# Substitutions in a nanobody against a Sphingomonas integron cassette protein

The target is an integron gene cassette protein from an unclassified Sphingomonas, possibly a single domain of it. The binder is a nanobody (VHH).

Target sequence: MLRGKNFATGSAGPILSEIAARVSKIAGPGAGDAFLYAEADDGWVAPFVFKDLAESVAYRMLEEDTLCAELSGEILNLWYSAPPDQKWNAVIMTVSGNTFDARFQYAEGWDESEDEADRCNRMVKAKFGDKPITYPTDPL

Starting nanobody: QVQLQESGGGLVQAGGSLRLSCVASGRISSNYNMVWFRQAPGKERKFVAAISPWGKRYAESVKGRFTISRDNAKNTVHLQMNSLKPEDTAVYYCHSRDGSPEDRYWGKGTQVTVSS

Structure prediction before any mutation:
């Protein structure tokens, strides 16, 4: 078994499945996909979860939420489980029903003038285009 | 909604230390990220350090010399800057995100000048 040679096909699968389940719970019920953008580093995580709705994309990471705290811990576990030569900077995941697709980004090309929120905004726009984004504190 | 105010900047000789503070006026959730950026004259703003509930992150150029910390009781984030170099000369800005990536706030900055 060549498990140690490819992080994505080896030890990542079970942890990614747990992450997908939590992302789905945080995103909430409904037909649309759930979307995760998360950055990680040694002792650091910055997760963002969105729900694709009919006419908008809704941000779903709520402060003081136990599910959000547990997701962050699982993302850190995923990061620590990667071999030293496969440490990723960001994970991008789409959860559709009972399936998910995940990919990793690595350090090259990151702009030091941006923070994690800037990078998240670009990934959301790449995924959803001009679809309006809503936040829990937006006025009705 | 939220206002951020930096303090603690000044003139210091190379090898010296400064402690920057960023005080938030208004409610900031316990799950927020607080970030320090710096900008030298004529250059792009650059990341320095960040703190969140889940950890701390540093630019390579400051790792081991700078320490970020948070005092939730005082709604304050600190940046302890040791072993300062002339290359650290910049306006230092604190930046906070309250919840979503769109609810972002900037301070007005504090000048740090390190003389050789």
């Amino acid at each position: 078994m060549l498990r140690g040679k490819n992080f994505a096909t080896g030890s990542a699968g079970p942890i990614l499945s747990e992450i997908a389940a939590r992302v789905s719970k945080i995103a909430g019920p409904g037909a649309g996909d759930a979307f995760l953008y998360a950055e990680a580093d040694d002792g650091w995580v910055a997760p963002f979860v969105f729900k694709d709705l009919a006419e908008s994309v809704a941000y779903r990471m709520l402060e003081e939420d136990t599910l959000c705290a547990e997701l962050s811990g699982e993302i850190l576990n995923l990061w620590y489980s990667a071999p030293p030569d496969q440490k990723w900077n960001a994970v991008i995941m789409t959860v559709s029903g009972n399936t998910f697709d995940a990919r990793f980004q690595y350090a090259e090309g990151w702009d030091e003038s941006e923070d994690e929120a800037d990078r998240c905004n670009r990934m959301v726009k790449a995924k959803f285009g001009d679809k309006p984004i809503t936040y829990p504190t937006d006025p009705l | 909604q939220v206002q951020l105010q930096e303090s603690g900047g000044g003139l210091v000789q190379a090898g010296g230390s400064l402690r920057l503070s960023c005080v938030a006026s208004g409610r900031i959730s316990s799950n927020y990220n607080m970030v320090w950026f710096r900008q030298a004259p004529g250059k792009e703003r650059k990341f320095v350090a960040a703190i969140s509930p889940w950890g701390k992150r540093y630019a390579e150029s400051v790792k081991g010399r700078f320490t970020i910390s948070r005092d939730n009781a005082k709604n304050t984030v600190h940046l302890q800057m040791n072993s300062l170099k002339p290359e650290d000369t910049a306006v230092y800005y604190c930046h906070s995100r309250d919840g979503s990536p769109e609810d972002r706030y900037w301070g007005k900055g504090t000048q740090v000048t390190v003389s050789s």

The site combines exposed aromatic residues of the target (W44, F48, F50, Y59, Y135) with acidic ones, including E63, E64 and much of the stretch from D111 to D118. The nanobody meets it with all three binding loops (CDR1 to CDR3) and part of its framework. Numbering is sequential along each chain, with no antibody scheme.

All structures and outcomes here come from computation, not from measurement. Each variant is made from and compared with the reference, the best design so far.

## S52N

The nanobody's S52, in CDR2, rests against target W44. With asparagine here, predicted binding is improved, and this variant becomes the reference.

N52 keeps the tryptophan contact and adds a hydrogen bond to the backbone of target V45, while binder N31 gains one to the backbone of target M61. The longer amide probably reaches a partner that serine cannot.

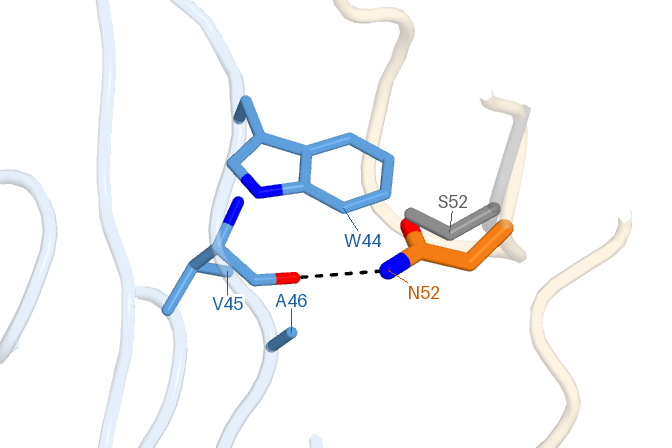
S52N beside target W44, V45 and A46, with the old side chain gray, the new one orange and target residues blue. In every panel, a dashed line is a polar contact in that particular model; the discussion ignores those that don't recur across predictions.

## G99P

In CDR3, G99 only grazes target Y59. Substituting proline makes the modelled interaction weaker, so the reference stays.

P99 lies against target Y59 and Y135, and its backbone hydrogen-bonds to Y135. These added contacts do not explain the loss, though proline's restricted backbone might strain this version of the loop.

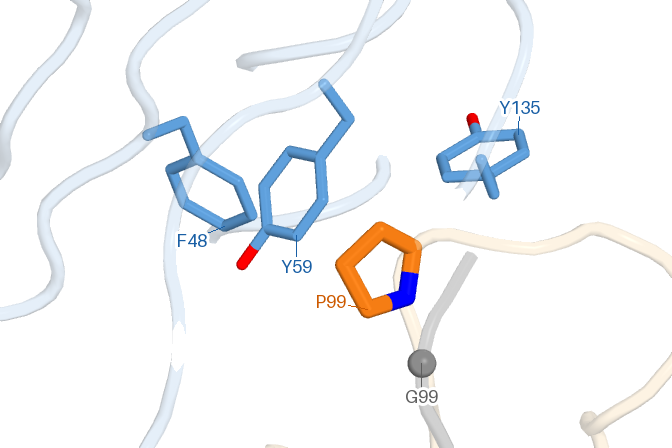
G99P near target F48, Y59 and Y135, with the old binder overlaid on the new pose.

## I28L

I28, in CDR1, has no consistent contact with the target. Leucine leaves predicted binding essentially unchanged and is not kept.

L28 finds no partner either. A few contacts come and go elsewhere, but exchanging similar side chains away from the interface seems to matter little.

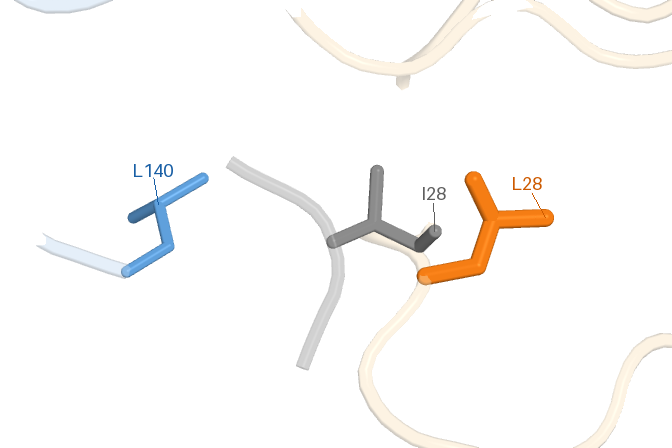
I28L, shown with target L140.

## R27G

The neighbouring CDR1 residue, R27, just brushes target L140. Replacing it with glycine is predicted to be harmless but brings no gain, so R27 stays.

G27 remains marginal to the interface, and binder N31 loses its hydrogen bond to target M61. The arginine side chain apparently contributes little.

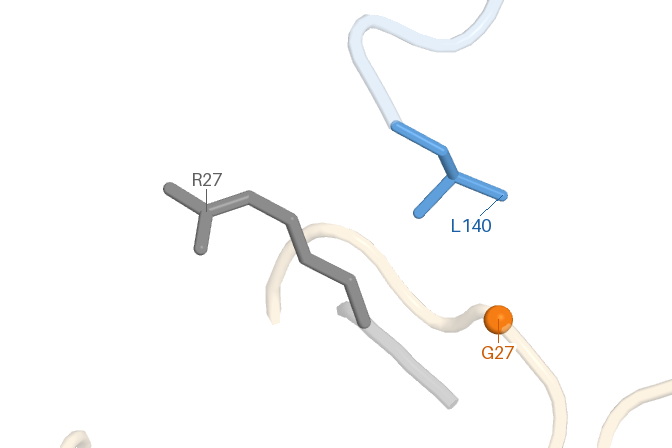
R27G near target L140, with the old binder overlaid on the new pose.

## A50F

A50, in CDR2, sets its methyl group against target W44. With phenylalanine, predicted affinity decreases sharply, and alanine is retained.

The variant has no reliable binding arrangement, so its contacts cannot be read. Most likely, a phenyl ring does not fit the space beside the tryptophan.

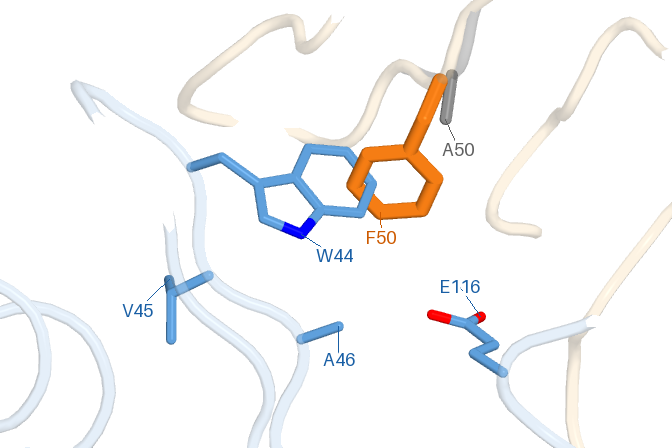
A50F placed on the reference pose, with target W44, V45, A46 and E116.

## E102F

In the reference, E102 of CDR3 has no lasting partner on the target. The phenylalanine variant comes out about level in the prediction and is set aside.

F102 does settle against target F50, N121 and Y135, a reasonable setting for an aromatic ring. The contacts do not reveal why this brings no benefit.

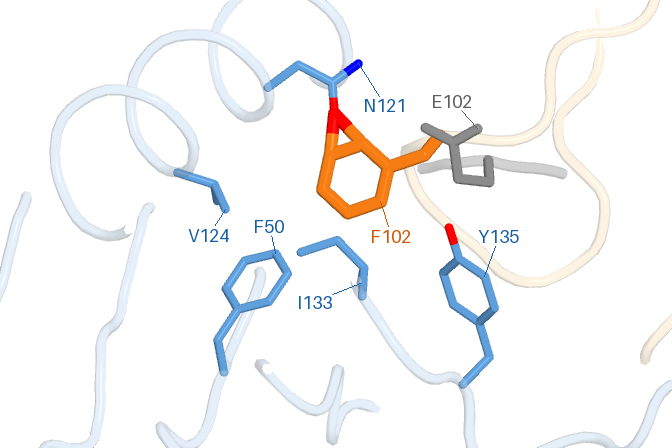
E102F with target F50, N121, V124, I133 and Y135.

## N52L and R104N

This variant puts leucine at CDR2 position 52 and asparagine at CDR3 position 104. N52 touches target W44 and hydrogen-bonds to the V45 backbone, while R104 forms salt bridges with target D115 and D118. Predicted binding is greatly reduced, and neither substitution is kept.

No dependable complex emerges. Leucine's side chain cannot hydrogen-bond and asparagine has no charge to pair with aspartate, so either change, or both, could be responsible.

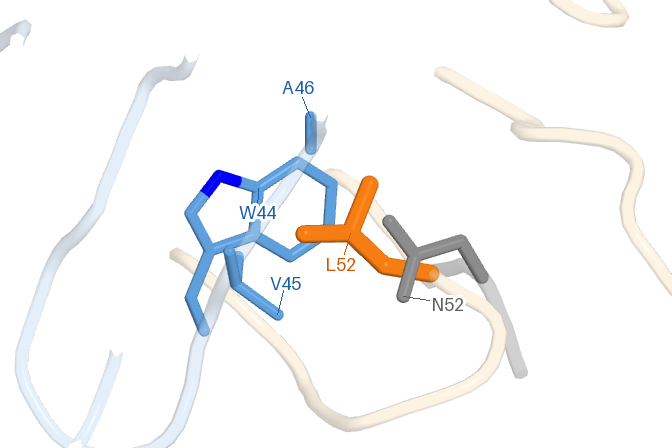
N52L placed on the reference pose, with target W44, V45 and A46.

## D98S and G99P

Here serine replaces D98 and proline replaces G99, two CDR3 residues that only skim target L140 and Y59, respectively. The pair comes out ahead in the prediction and joins S52N in the reference.

S98 hardly reaches target A117, but P99 nestles among target F48, Y59 and Y135. Some polar contacts are lost elsewhere, including binder R57's salt bridge to target E39. Since proline alone is predicted to harm the same parent, the neighbouring residue matters. Serine may let the loop seat the proline ring, or may help by removing a negative charge near an acidic target. D98S is not tested alone.

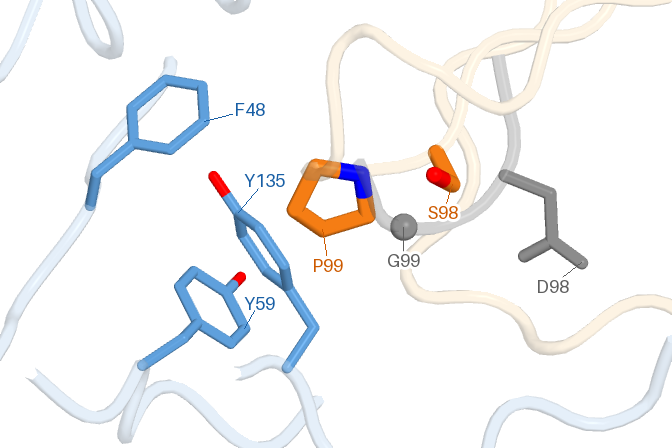
G99P and D98S with target F48, Y59 and Y135, the old binder overlaid on the new pose.

## R57M and P101Y

Methionine replaces CDR2's R57, which leans on target W44, and tyrosine replaces CDR3's P101, which touches target N121 and Y135. The modelled interaction gets much weaker, and both substitutions are dropped.

The nanobody can no longer be placed with confidence. Losing a positive charge near acidic residues could be costly, as could exchanging a compact proline for a bulky ring. The two effects cannot be separated.

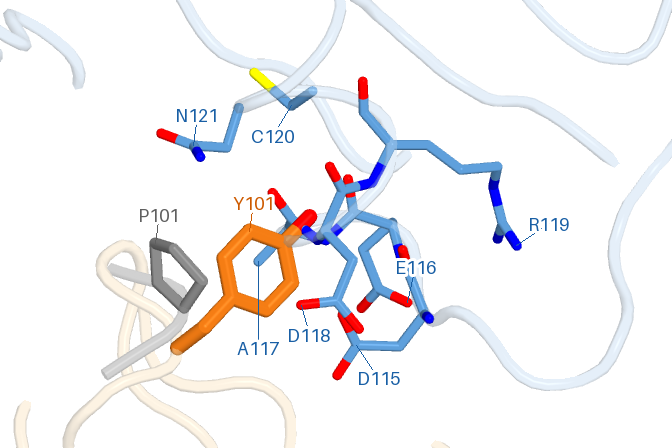
P101Y placed on the reference pose, with target residues D115 through N121.

## S100N

S100, in CDR3, lies against target Y135. With asparagine, predicted affinity stays about the same, and the reference keeps serine.

N100 touches the same tyrosine, suggesting that either small polar side chain serves.

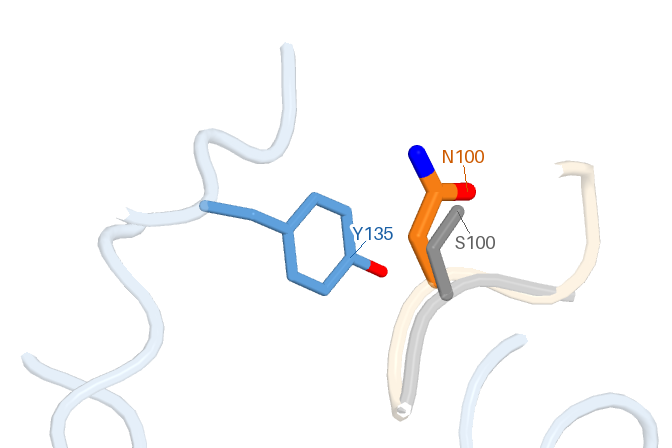
S100N beside target Y135.

## G55R

G55, in CDR2, makes only glancing contact with target G43 and W44. Arginine here is predicted to be very harmful and is not carried forward.

There is no trustworthy pose to inspect. The loop may need a backbone shape that glycine adopts easily, or may lack room for a side chain.

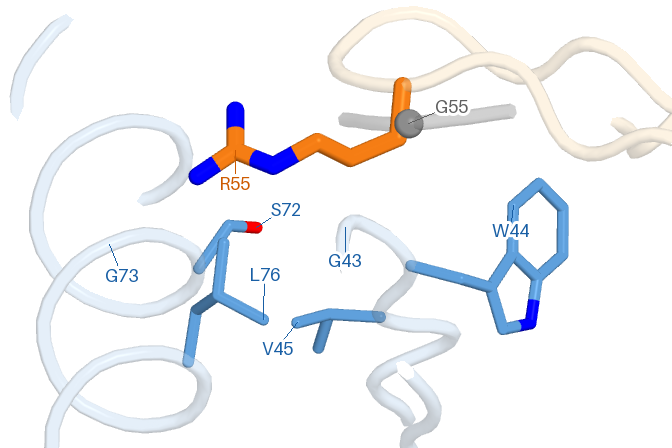
G55R with target G43, W44, V45, S72, G73 and L76.

## R97S

R97, in CDR3, forms salt bridges with target D115 and E116. With serine in its place, predicted binding is greatly improved, and the substitution enters the reference.

S97 hydrogen-bonds to target D115 and the backbone of A117. The pose shifts: binder N33 and F37 come against target E116 and D115, respectively, while some other CDR1 contacts are lost. A short side chain plausibly lets the nanobody sit closer to this acidic stretch, a fit worth more than the salt bridges it gives up.

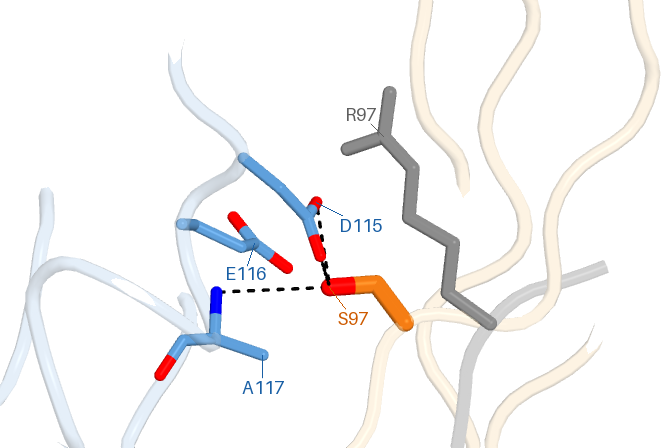
R97S beside target D115, E116 and A117.

## R57F and R104Q

Phenylalanine replaces R57 in CDR2, and glutamine replaces R104 in CDR3. R57 now touches target W44 and pairs with D41 and E112, though it also lies near the like-charged R119. R104 pairs with target D115 and D118. The variant comes out far behind in the prediction, so both arginines stay.

No convincing pose is found. Removing two positive charges from this acidic interface is a likely cause, but neither substitution can be singled out.

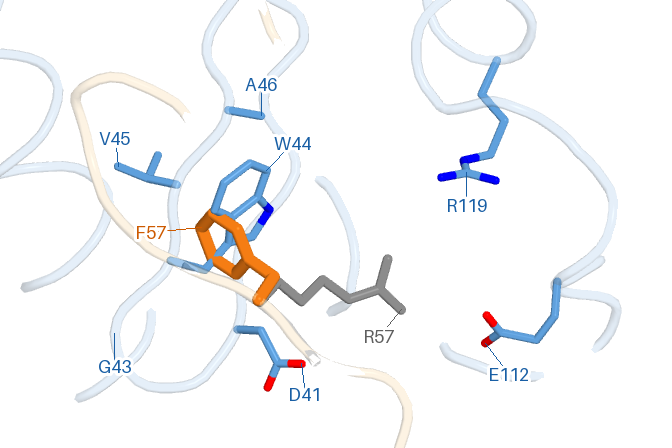
R57F placed on the reference pose, with target residues including D41, W44, E112 and R119.

## N31G

N31, in CDR1, touches target L62 and E63 and hydrogen-bonds to the L62 backbone. Glycine leaves predicted binding about unchanged and is not adopted.

G31 holds none of these contacts. They may be worth little because an exposed amide can bond to water about as well.

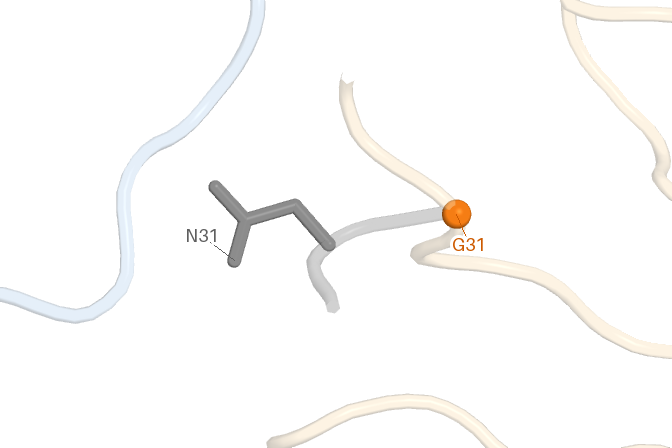
N31G, with the old binder overlaid on the new pose and no target residue close enough to draw.

## S30I

Also in CDR1, S30 hydrogen-bonds to target E64. Isoleucine is predicted to be neither helpful nor harmful, and serine remains.

I30 lies along target E63 and E64, while binder R57 loses its salt bridge to target E112. The new packing may roughly offset the lost polar contacts.

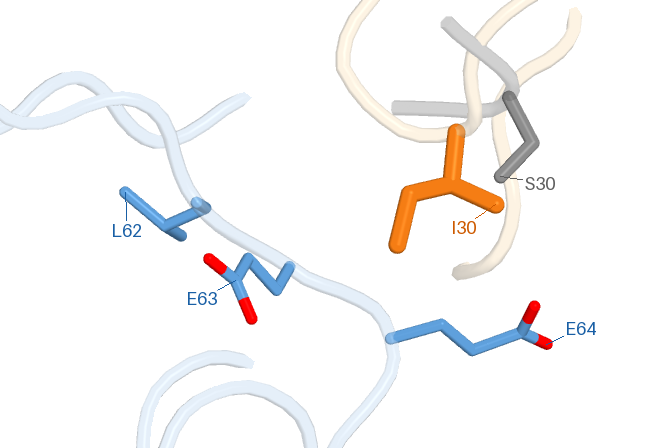
S30I beside target L62, E63 and E64.

## S100N in the S97 background

Asparagine again replaces CDR3's S100, which still touches target Y135 in the shifted pose. The modelled interaction is about as strong as before, and the reference stands.

N100 preserves the tyrosine contact. Binder F37 and R57 lose contacts with target D115 and E112, respectively, at no evident cost.

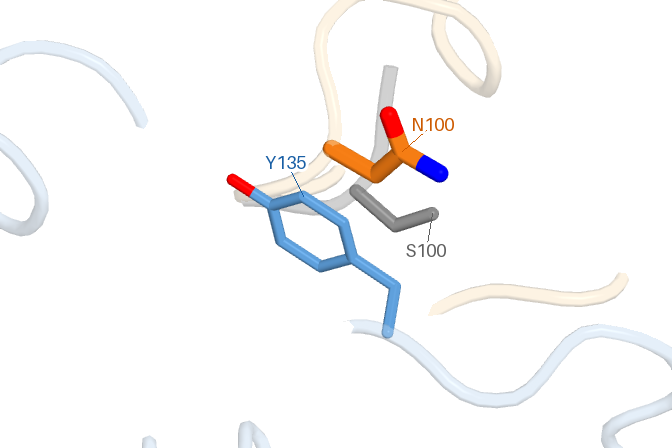
S100N, shown with target Y135.

## G55S

Serine replaces G55, the CDR2 glycine at the fringe of target G43 and W44. Predicted affinity decreases steeply, so glycine stays.

S55 gains contact with target W44 and a hydrogen bond to the V45 backbone, but binder framework residues F37 and E44 lose their hold on target D115 and S113, respectively. Since serine and arginine both fare badly, even a small side chain may distort this loop or the way the nanobody sits.

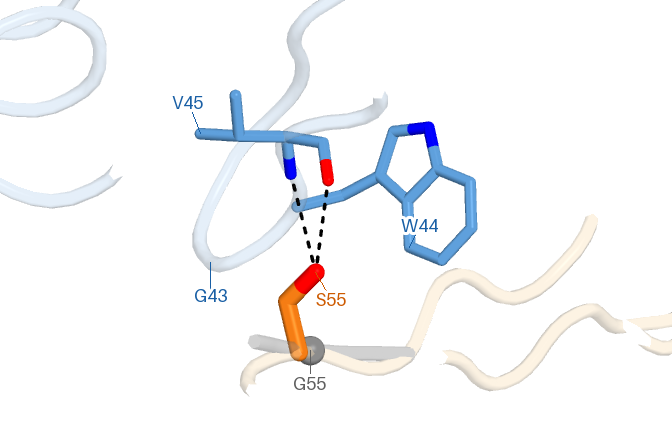
G55S beside target G43, W44 and V45.

## S97I

S97, in CDR3, hydrogen-bonds to target D115 and the A117 backbone. With isoleucine, predicted binding is greatly reduced, and serine is retained.

I97 presses against target D115 and E116 without either hydrogen bond, and the framework contacts with target D115 and S113 are again lost. A branched hydrocarbon probably suits these carboxylates poorly. Together with the arginine result, this points to a position that favors a small polar side chain.

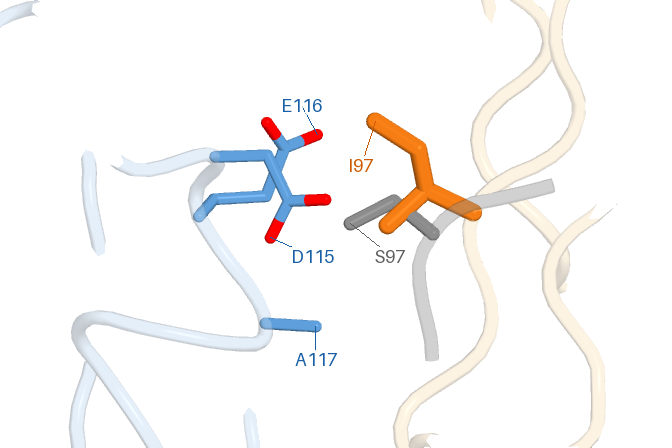
S97I beside target D115, E116 and A117.

## The design with S52N, R97S, D98S and G99P

The best design overall carries these four substitutions. Its predicted binding is greatly improved over the start, and its interface is modelled with confidence.

Final nanobody: QVQLQESGGGLVQAGGSLRLSCVASGRISSNYNMVWFRQAPGKERKFVAAINPWGKRYAESVKGRFTISRDNAKNTVHLQMNSLKPEDTAVYYCHSSSPSPEDRYWGKGTQVTVSS

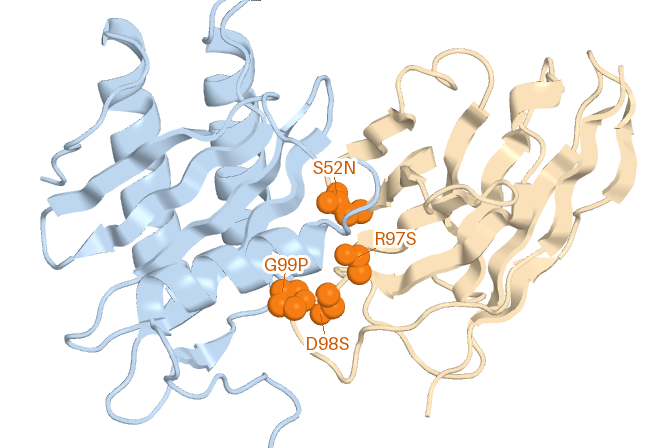
The whole final complex, with the target pale blue, the binder pale orange and side chains that differ from the start as orange spheres.

## What this target wants from a binder

Around target W44, the predictions favor a closely fitting CDR2: a small residue at binder position 50, asparagine at 52 to reach the target's V45 backbone, and glycine at 55.

Along the acidic stretch, they favor a small hydrogen-bonding side chain at binder position 97, with H95 also bonding to target D115 and N33 to target E116. Binder R57 and R104 supply salt bridges and seem worth keeping, although each is changed only alongside another residue.

On the target's aromatic patch of F48, F50 and Y59, the predictions favor binder P99 when S98 accompanies it. Binder positions 27, 28, 30, 31, 100 and 102 tolerate the substitutions tried, without gain.

The predictions argue against bulk at binder position 50, side chains at 55, long or hydrophobic residues at 97, and removing both R57 and R104. Extra contacts alone do not ensure better predicted binding; what seems to count is a side chain that suits its partners while letting the rest of the nanobody settle against the target.